# Fitting a nanobody to fimbrial protein SthA

The site on SthA, a fimbrial protein from Enterobacteriaceae, mixes oily side chains with polar groups. A binder must shield the former from water while giving any buried polar atom a hydrogen-bond partner.

Target sequence: MKVNLLNGSVVVLLASLGSVTQATAANNEVTFVGSVLDTACTVTVNNGQSTVELGGTLKSDLAAQGDTGAPKTFSILLSGCPTDGPTAAYIKFSGETDGNNTYFKNTATSSAATNVAVLIKQGEHTVEVNDGNAAIMLPSAGGDVNVDYTAQLVATATGATKGAVSSTLTYNVSYQ

Starting nanobody: EVQLVESGGGLVQAGGSLRLSCVASGITLDGNVLAWYRQPPGNERDWVATILYDETRYADSVKGRFTVSRDNAKNTLYLQMNSLEPEDTATYYCWDLRYEIWGQGTLVTVSS

Predicted structure:
Amino acid sequence: MKVNLLNGSVVVLLASLGSVTQATAANNEVTFVGSVLDTACTVTVNNGQSTVELGGTLKSDLAAQGDTGAPKTFSILLSGCPTDGPTAAYIKFSGETDGNNTYFKNTATSSAATNVAVLIKQGEHTVEVNDGNAAIMLPSAGGDVNVDYTAQLVATATGATKGAVSSTLTYNVSYQ
Amino acid sequence: EVQLVESGGGLVQAGGSLRLSCVASGITLDGNVLAWYRQPPGNERDWVATILYDETRYADSVKGRFTVSRDNAKNTLYLQMNSLEPEDTATYYCWDLRYEIWGQGTLVTVSS
Repeated sequence: MKVNLLNGSVVVLLASLGSVTQATAANNEVTFVGSVLDTACTVTVNNGQSTVELGGTLKSDLAAQGDTGAPKTFSILLSGCPTDGPTAAYIKFSGETDGNNTYFKNTATSSAATNVAVLIKQGEHTVEVNDGNAAIMLPSAGGDVNVDYTAQLVATATGATKGAVSSTLTYNVSYQ
Repeated sequence: EVQLVESGGGLVQAGGSLRLSCVASGITLDGNVLAWYRQPPGNERDWVATILYDETRYADSVKGRFTVSRDNAKNTLYLQMNSLEPEDTATYYCWDLRYEIWGQGTLVTVSS
């Protein structure tokens, strides 16, 4: 029997001890898991809302490279964390970069602002694009932890222009 | 090469103080969960303190006597140890949780 091994499966052996053995990969499913923990937290970003609205920022507030607009807070809730689980969660925000991995690129396609990107912070810590350096220390007694982030417009060069700003991020959580 | 290097250990009388340093190279400590551990002679490595940003946690045996801190500009983790007791005698290690690396350790001996 030729059986693909894409699944975790139970092999049924012959009850008779003749020389014939059939290996069956019942349920031939392979689950790709980088790390299997006894338990993991449930992750809720921005109270389940998919969009963070940054509001308007005056062009004059973005005159020089590194100038920022008003920060807008969003949160990540880790709920149901185990009592004997991992010490920390590492959150990797992924997206397109603007020049380096400090800023999330403006990917607006219509009437886009130029020389403007999105900066994300956790407190004073800059959250880098495609880097899992946004750590959250999990509660030692288990339960829930809520972590606030800020997002804001940032000038990537002198001469930011008016226009739309949009950036699409994905996130992955790993536990250690 | 990624390294953590501890220093500041030595011999001190009971009731004294020491400040340990852990300098990182090849990695940036900012944003990582950092910890101090200690290994008393003939014993297993015990957790001492943990820091992430301004959030700190301490083992009960050191609360009120030890303070963990960091200086991101120097890429350095510190452990200020006050009111030392002979039971604090150990090799002290710093630990970076994200990279799962240890330093080589620094010996602290507290004499009575």

Every structure and outcome here is computed, not measured. Each round mutates the baseline, the best nanobody so far, in its binding loops (CDR1, CDR2 and CDR3). Numbering runs sequentially along each chain.

## Round 1: L52→M and R98→F

The starting design has no reliable pose, so the contacts of L52 (CDR2) and R98 (CDR3) are unknown. How does predicted binding shift with methionine and phenylalanine there?

It shifts downward. The pose stays uncertain, so no contact explains the loss.

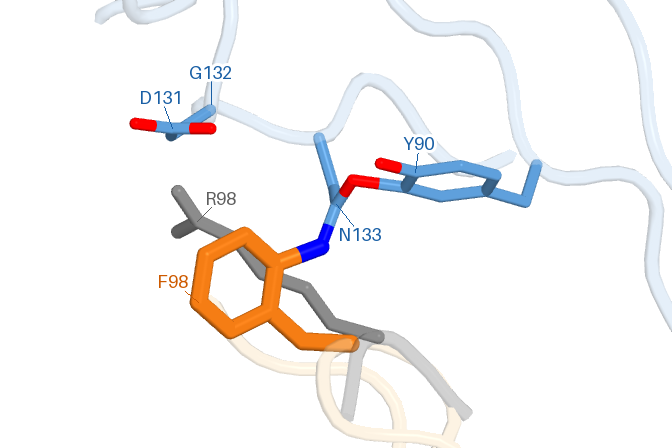
R98→F near Y90, D131, G132 and N133, with the old binder laid onto the new pose, the old side chain gray, the new one orange and target residues blue. Each close-up shows one of several predicted models, with close polar atoms joined by dashes; a bond that most other predictions lack is treated as absent in the text.

## Round 2: R57→I

Does trading CDR2's positively charged R57, its partners unknown, for oily isoleucine tighten modelled binding?

No, it loosens it. Neither design docks clearly enough to show why.

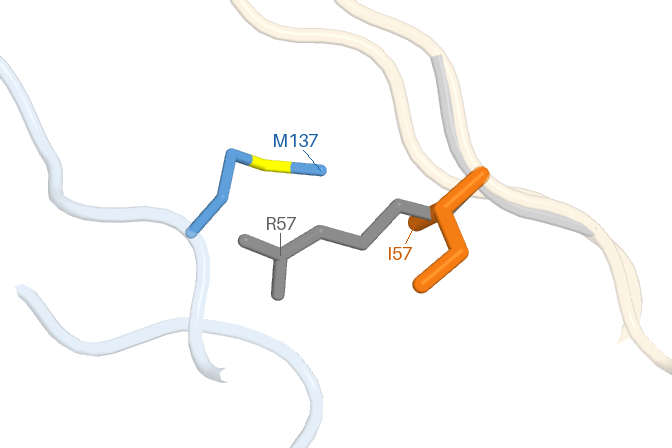
R57→I near target M137, with the old binder laid onto the new pose.

## Round 3: D30→S and G31→I

These mutations remove a charge and add bulk in the still unplaced CDR1. Do they weaken or strengthen the computed association?

They weaken it, again without a dependable structure to interpret.

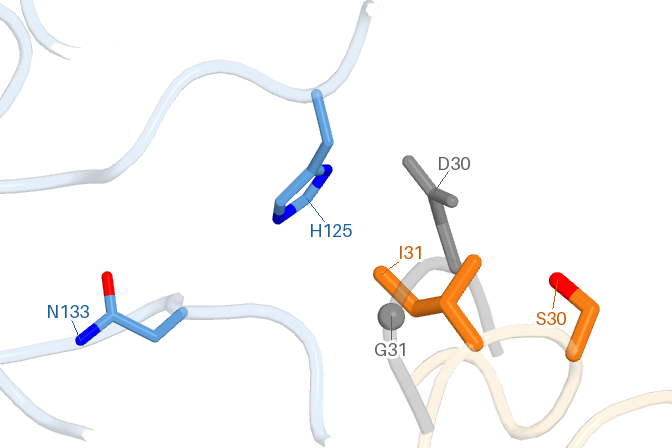
D30→S and G31→I near target H125 and N133.

## Round 4: Y53→N and R98→K

CDR2 loses an aromatic ring, while CDR3 swaps one positive side chain for another. Which way, if any, does predicted binding move?

It moves down. Contacts are uncertain before and after, and neither mutation can be singled out.

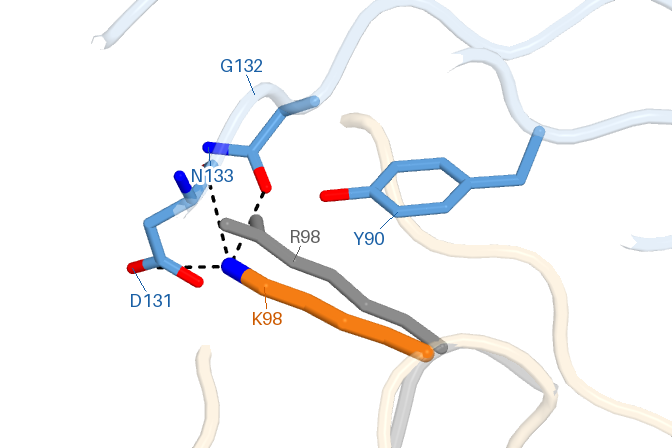
R98→K near target Y90, D131, G132 and N133, with the old binder laid onto the new pose.

## Round 5: R57→P

Is the nanobody expected to bind more tightly with backbone-restricting proline replacing R57?

No, less tightly. The pose remains unresolved, and the starting design is still the baseline.

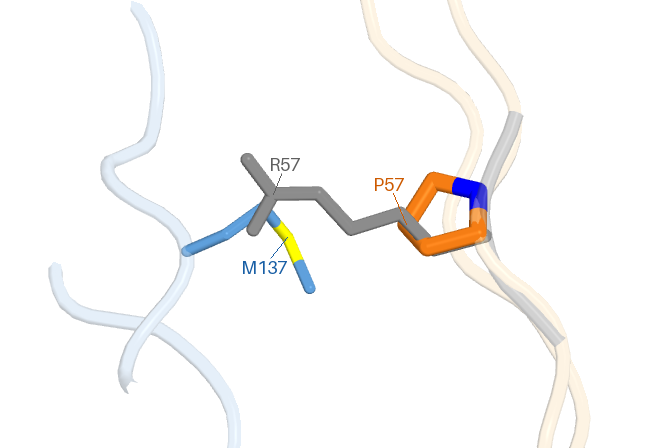
R57→P near target M137, with the old binder laid onto the new pose.

## Round 6: E55→D and L97→H

An acid shortens in CDR2, and a leucine becomes a polar ring in CDR3; neither old residue has known contacts. Does the modelled association weaken or strengthen?

It strengthens, and both mutations enter the baseline. A definite pose emerges: H97 rests against target T87, Y90 and Q176, with a hydrogen bond to Y90 and a backbone hydrogen bond to Q176. D55 only grazes target M137. Histidine plausibly suits this polar patch because it can both pack and hydrogen-bond, though neither mutation is tested alone.

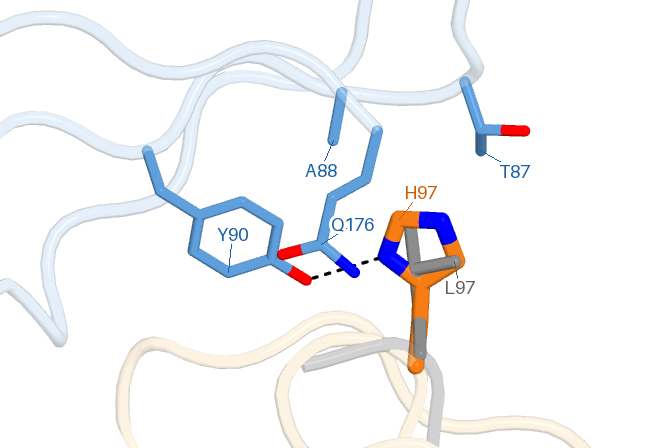
L97→H near target T87, A88, Y90 and Q176.

## Round 7: D30→R

In CDR1, D30 leans on target H125 and hydrogen-bonds to it. How does reversing its charge shift predicted binding?

Sharply downward, and the pose becomes uncertain. Aspartate can accept a hydrogen bond from histidine, a role the longer, positive arginine probably cannot fill.

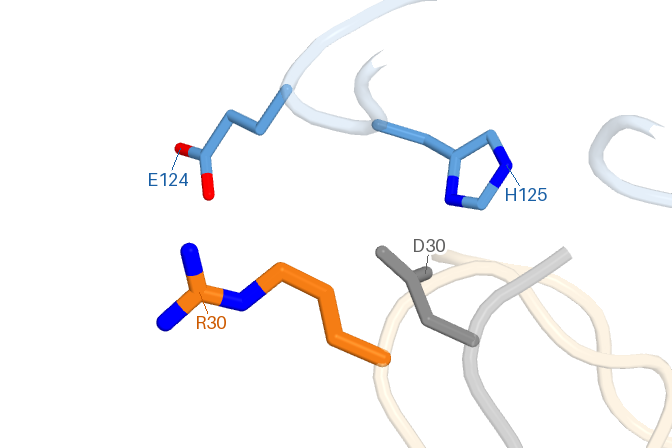
D30→R near target E124 and H125.

## Round 8: R98→L

R98 lies against target Y90 and G132, hydrogen-bonds to N133 and the G132 backbone, and uses its own backbone to bond with Y90 and Q176. Does leucine give tighter computed binding?

No, looser, with no trustworthy pose. Leucine's side chain cannot hydrogen-bond, which likely undoes part of this network.

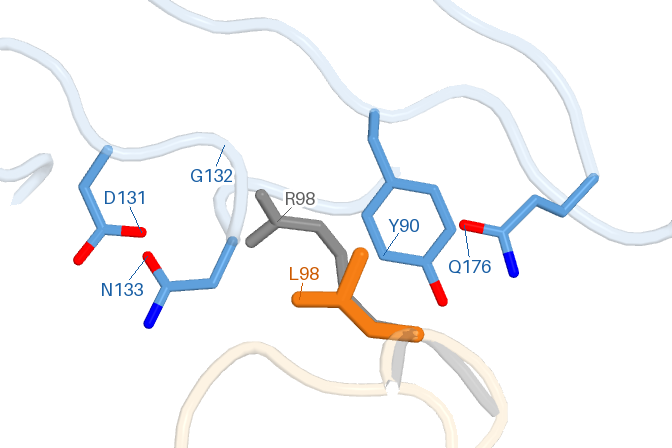
R98→L near target Y90, D131, G132, N133 and Q176.

## Round 9: V33→P and L52→F

V33 in CDR1 touches target M137 and makes a backbone hydrogen bond to Y90. L52 covers target A135, I136 and M137. Do proline and phenylalanine weaken or strengthen the predicted association?

They weaken it greatly, leaving no clear pose. Proline lacks a backbone NH and phenylalanine may crowd the patch, so either could be responsible.

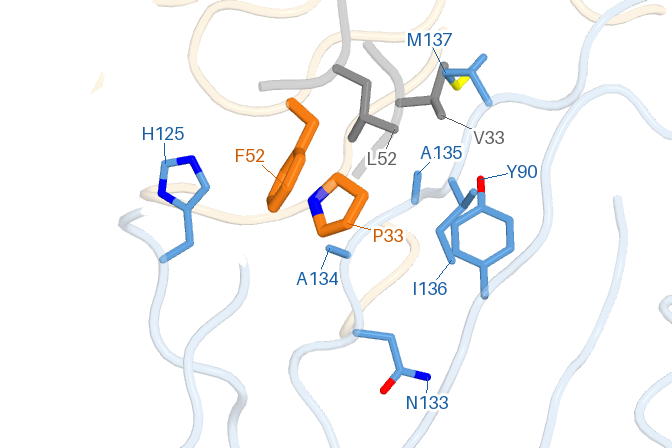
V33→P and L52→F near target residues including Y90, A135, I136 and M137.

## Round 10: G31→E

G31 in CDR1 shares a backbone-to-backbone hydrogen bond with target A135. How does modelled binding respond to glutamate here?

It drops steeply, and the placement becomes unreliable. Such a close approach may depend on glycine's small size or flexibility.

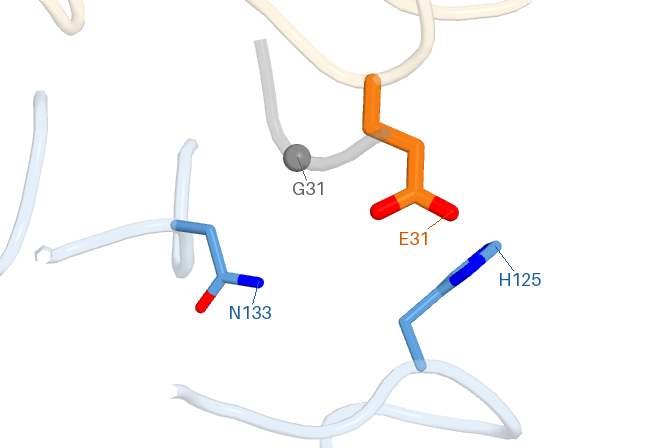
G31→E near target H125 and N133.

## Round 11: Y53→N

Y53 sits against target Q122 and H125, hydrogen-bonding to Q122 and the A135 backbone. Is the asparagine variant predicted to bind more tightly?

No, less tightly. N53 just brushes Q122, while target Y90 loses its packing with binder N32 and its bond to the V33 backbone. The ring may both supply contact area and help position CDR1.

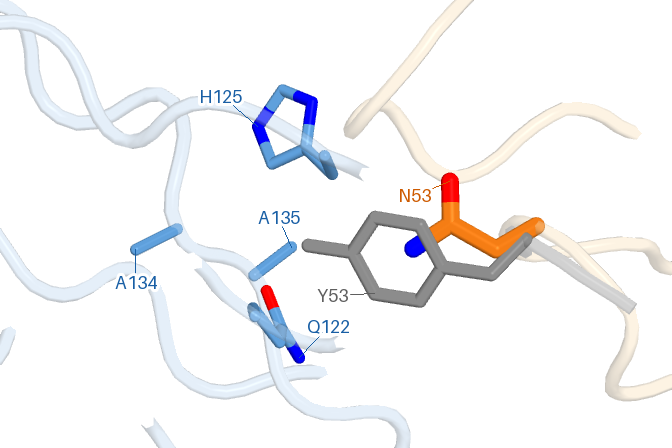
Y53→N near target Q122, H125, A134 and A135.

## Round 12: G31→N and D55→N

G31 bonds to the target's A135 backbone, and D55 skims M137. Does asparagine at both positions weaken or strengthen the computed association?

It weakens it severely, and no pose is convincing. This fits a need for glycine at 31, although losing the charge at 55 may contribute.

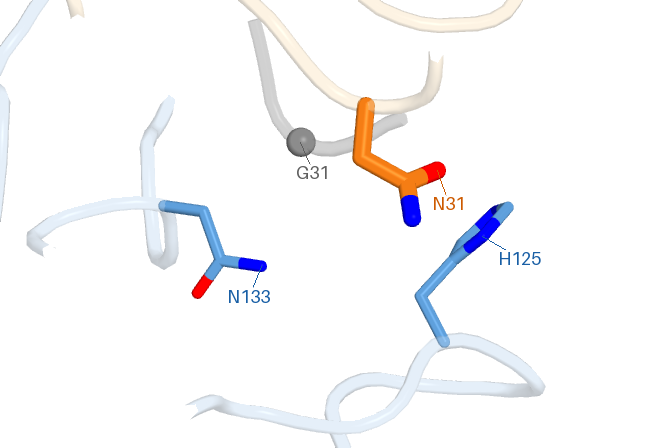
G31→N near target H125 and N133.

## Round 13: V33→I and Y53→F

V33, which contacts target M137 and Y90, gains a carbon. Y53, which hydrogen-bonds to target Q122 and A135, loses its hydroxyl. How does predicted binding shift?

It shifts upward, and both mutations join the baseline. I33 meets target A135 as well as M137, and F53 stays against Q122 and H125. Binder H97 exchanges packing on target T87 for a hydrogen bond.

The tyrosine's hydrogen bonds disappear, as do the backbone bonds from binder positions 31 and 33 and N32's contact with target Y90. Better nonpolar burial may outweigh these losses, but the credit belongs to the pair.

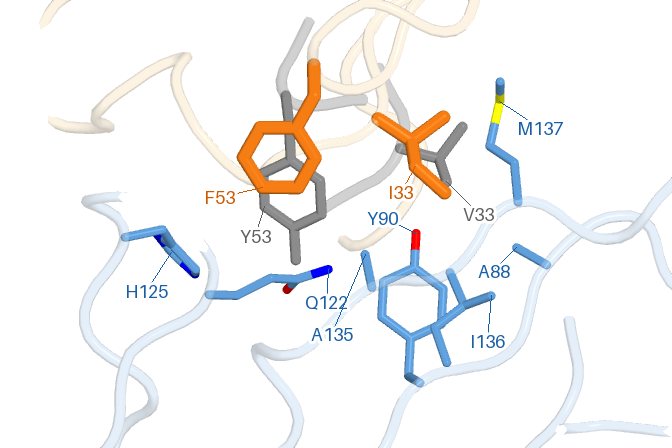
V33→I and Y53→F near target residues including Y90, Q122, H125, A135 and M137.

## Round 14: L52→I and F53→L

L52 spans target A135 through M137, while F53 meets Q122 and H125. Do isoleucine and leucine tighten modelled binding?

No, they loosen it, although both keep the same partners. Binder I33 leaves target M137 and picks up A88, Y90 and Q176, and binder H97 loses its hydrogen bonds to T87 and Q176. Reshaping CDR2 seems to disturb how the other loops sit.

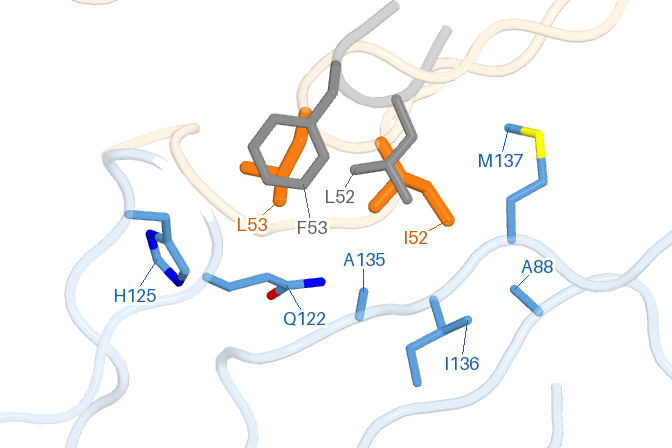
L52→I and F53→L near target A88, Q122, H125, A135, I136 and M137.

## Round 15: L52→F and E100→D

L52 grows on the target's A135–M137 stretch, and CDR3's E100, only lightly touching target Q176, shortens. Does the expected association weaken or strengthen?

It weakens greatly, with no settled pose. Both variants containing F52 fare badly, which suggests crowding, though each carries a second mutation.

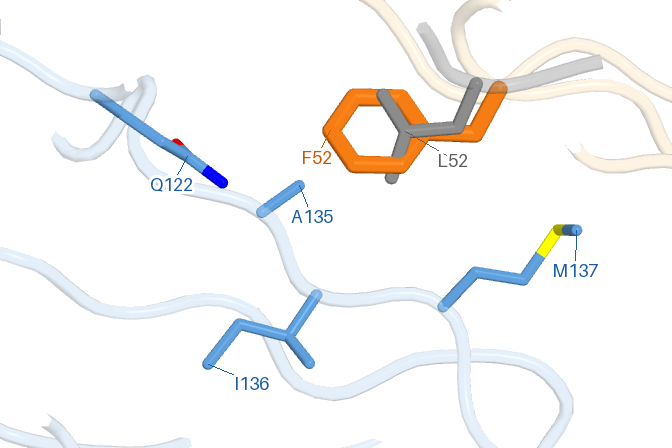
L52→F near target Q122, A135, I136 and M137.

## Round 16: N32→R

N32 in CDR1 has no consistent target contact in this baseline. Does arginine make predicted binding tighter?

Yes, much tighter, and the mutation is carried forward. R32 itself only grazes target N133, and the other changes lie in CDR3. Relative to this baseline, R98 gains hydrogen bonds to target N133 and Q176 while losing a salt bridge with D131, and binder E100 gains a bond to Q176. The benefit may therefore be indirect, with the new positive charge nudging CDR3 toward these partners.

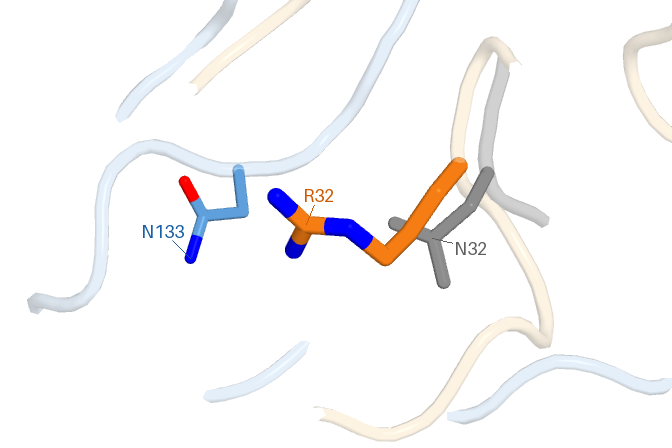
N32→R near target N133.

## Round 17: R57→F

R57 lies along target M137 and hydrogen-bonds to the L138 backbone. Does phenylalanine weaken or strengthen the modelled association?

It weakens it drastically, and the pose is no longer dependable. Like isoleucine and proline earlier, phenylalanine is nonpolar, so arginine's polar tip probably matters here.

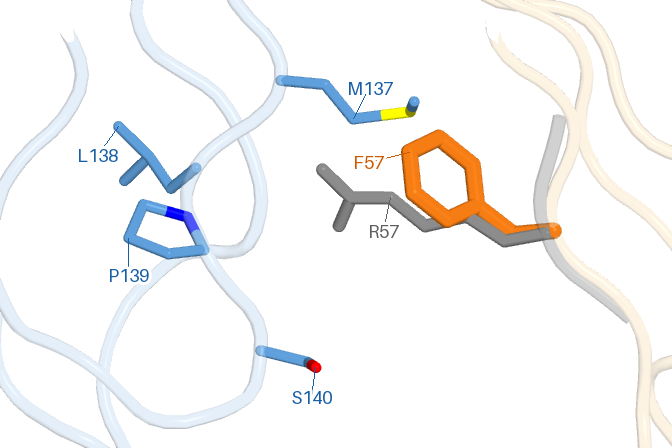
R57→F near target M137, L138, P139 and S140, with the variant laid onto the earlier design's pose.

## Round 18: Y99→T

Y99 in CDR3 makes only glancing contact with target N133. How does computed binding shift with the smaller threonine?

It hardly shifts, and the baseline stands. T99 has no lasting target contact, and binder T50 loses its packing against target M137. The ring at 99 apparently contributes little.

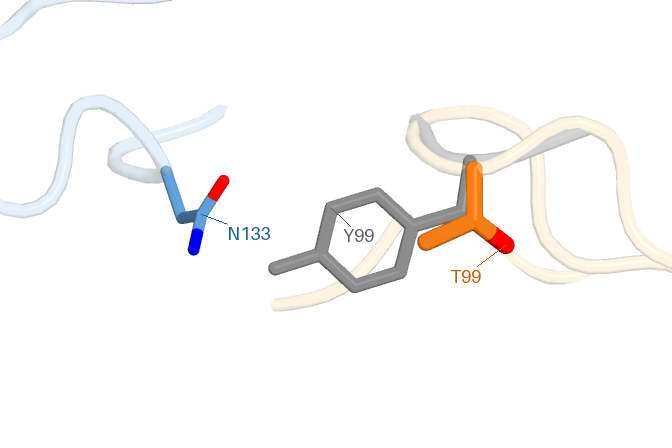
Y99→T near target N133.

## The resulting design

The best design is the baseline from round 16, carrying N32→R, V33→I, Y53→F, E55→D and L97→H. It is predicted to bind far better than the start, with a confidently modelled interface.

Final sequence: EVQLVESGGGLVQAGGSLRLSCVASGITLDGRILAWYRQPPGNERDWVATILFDDTRYADSVKGRFTVSRDNAKNTLYLQMNSLEPEDTATYYCWDHRYEIWGQGTLVTVSS

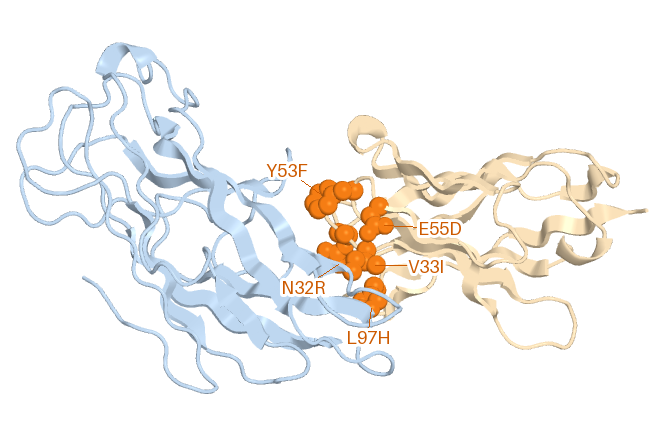
The final complex, with the target pale blue, the binder pale orange and side chains that differ from the start as orange spheres.

## What SthA wants from a binder

The predictions favor nonpolar packing around target A135, I136 and M137. Medium-sized aliphatic residues, I33 and L52, supply it, while binder T50, D55 and R57 also surround M137. Position 53 appears to prefer an aromatic ring against target Q122 and H125, with no need for a hydroxyl when paired with I33.

Beside that patch, they favor hydrogen bonds from binder to target: D30 to H125, R57 to the L138 backbone, H97 to T87 and Y90, R98 to G132, N133 and Q176, and E100 to Q176. Arginine at 32 seems to support the CDR3 bonds.

They disfavor replacing G31, putting arginine at 30, or making 57 or 98 nonpolar. Proline at 33 and phenylalanine at 52 also look risky, although that evidence comes only from paired mutations.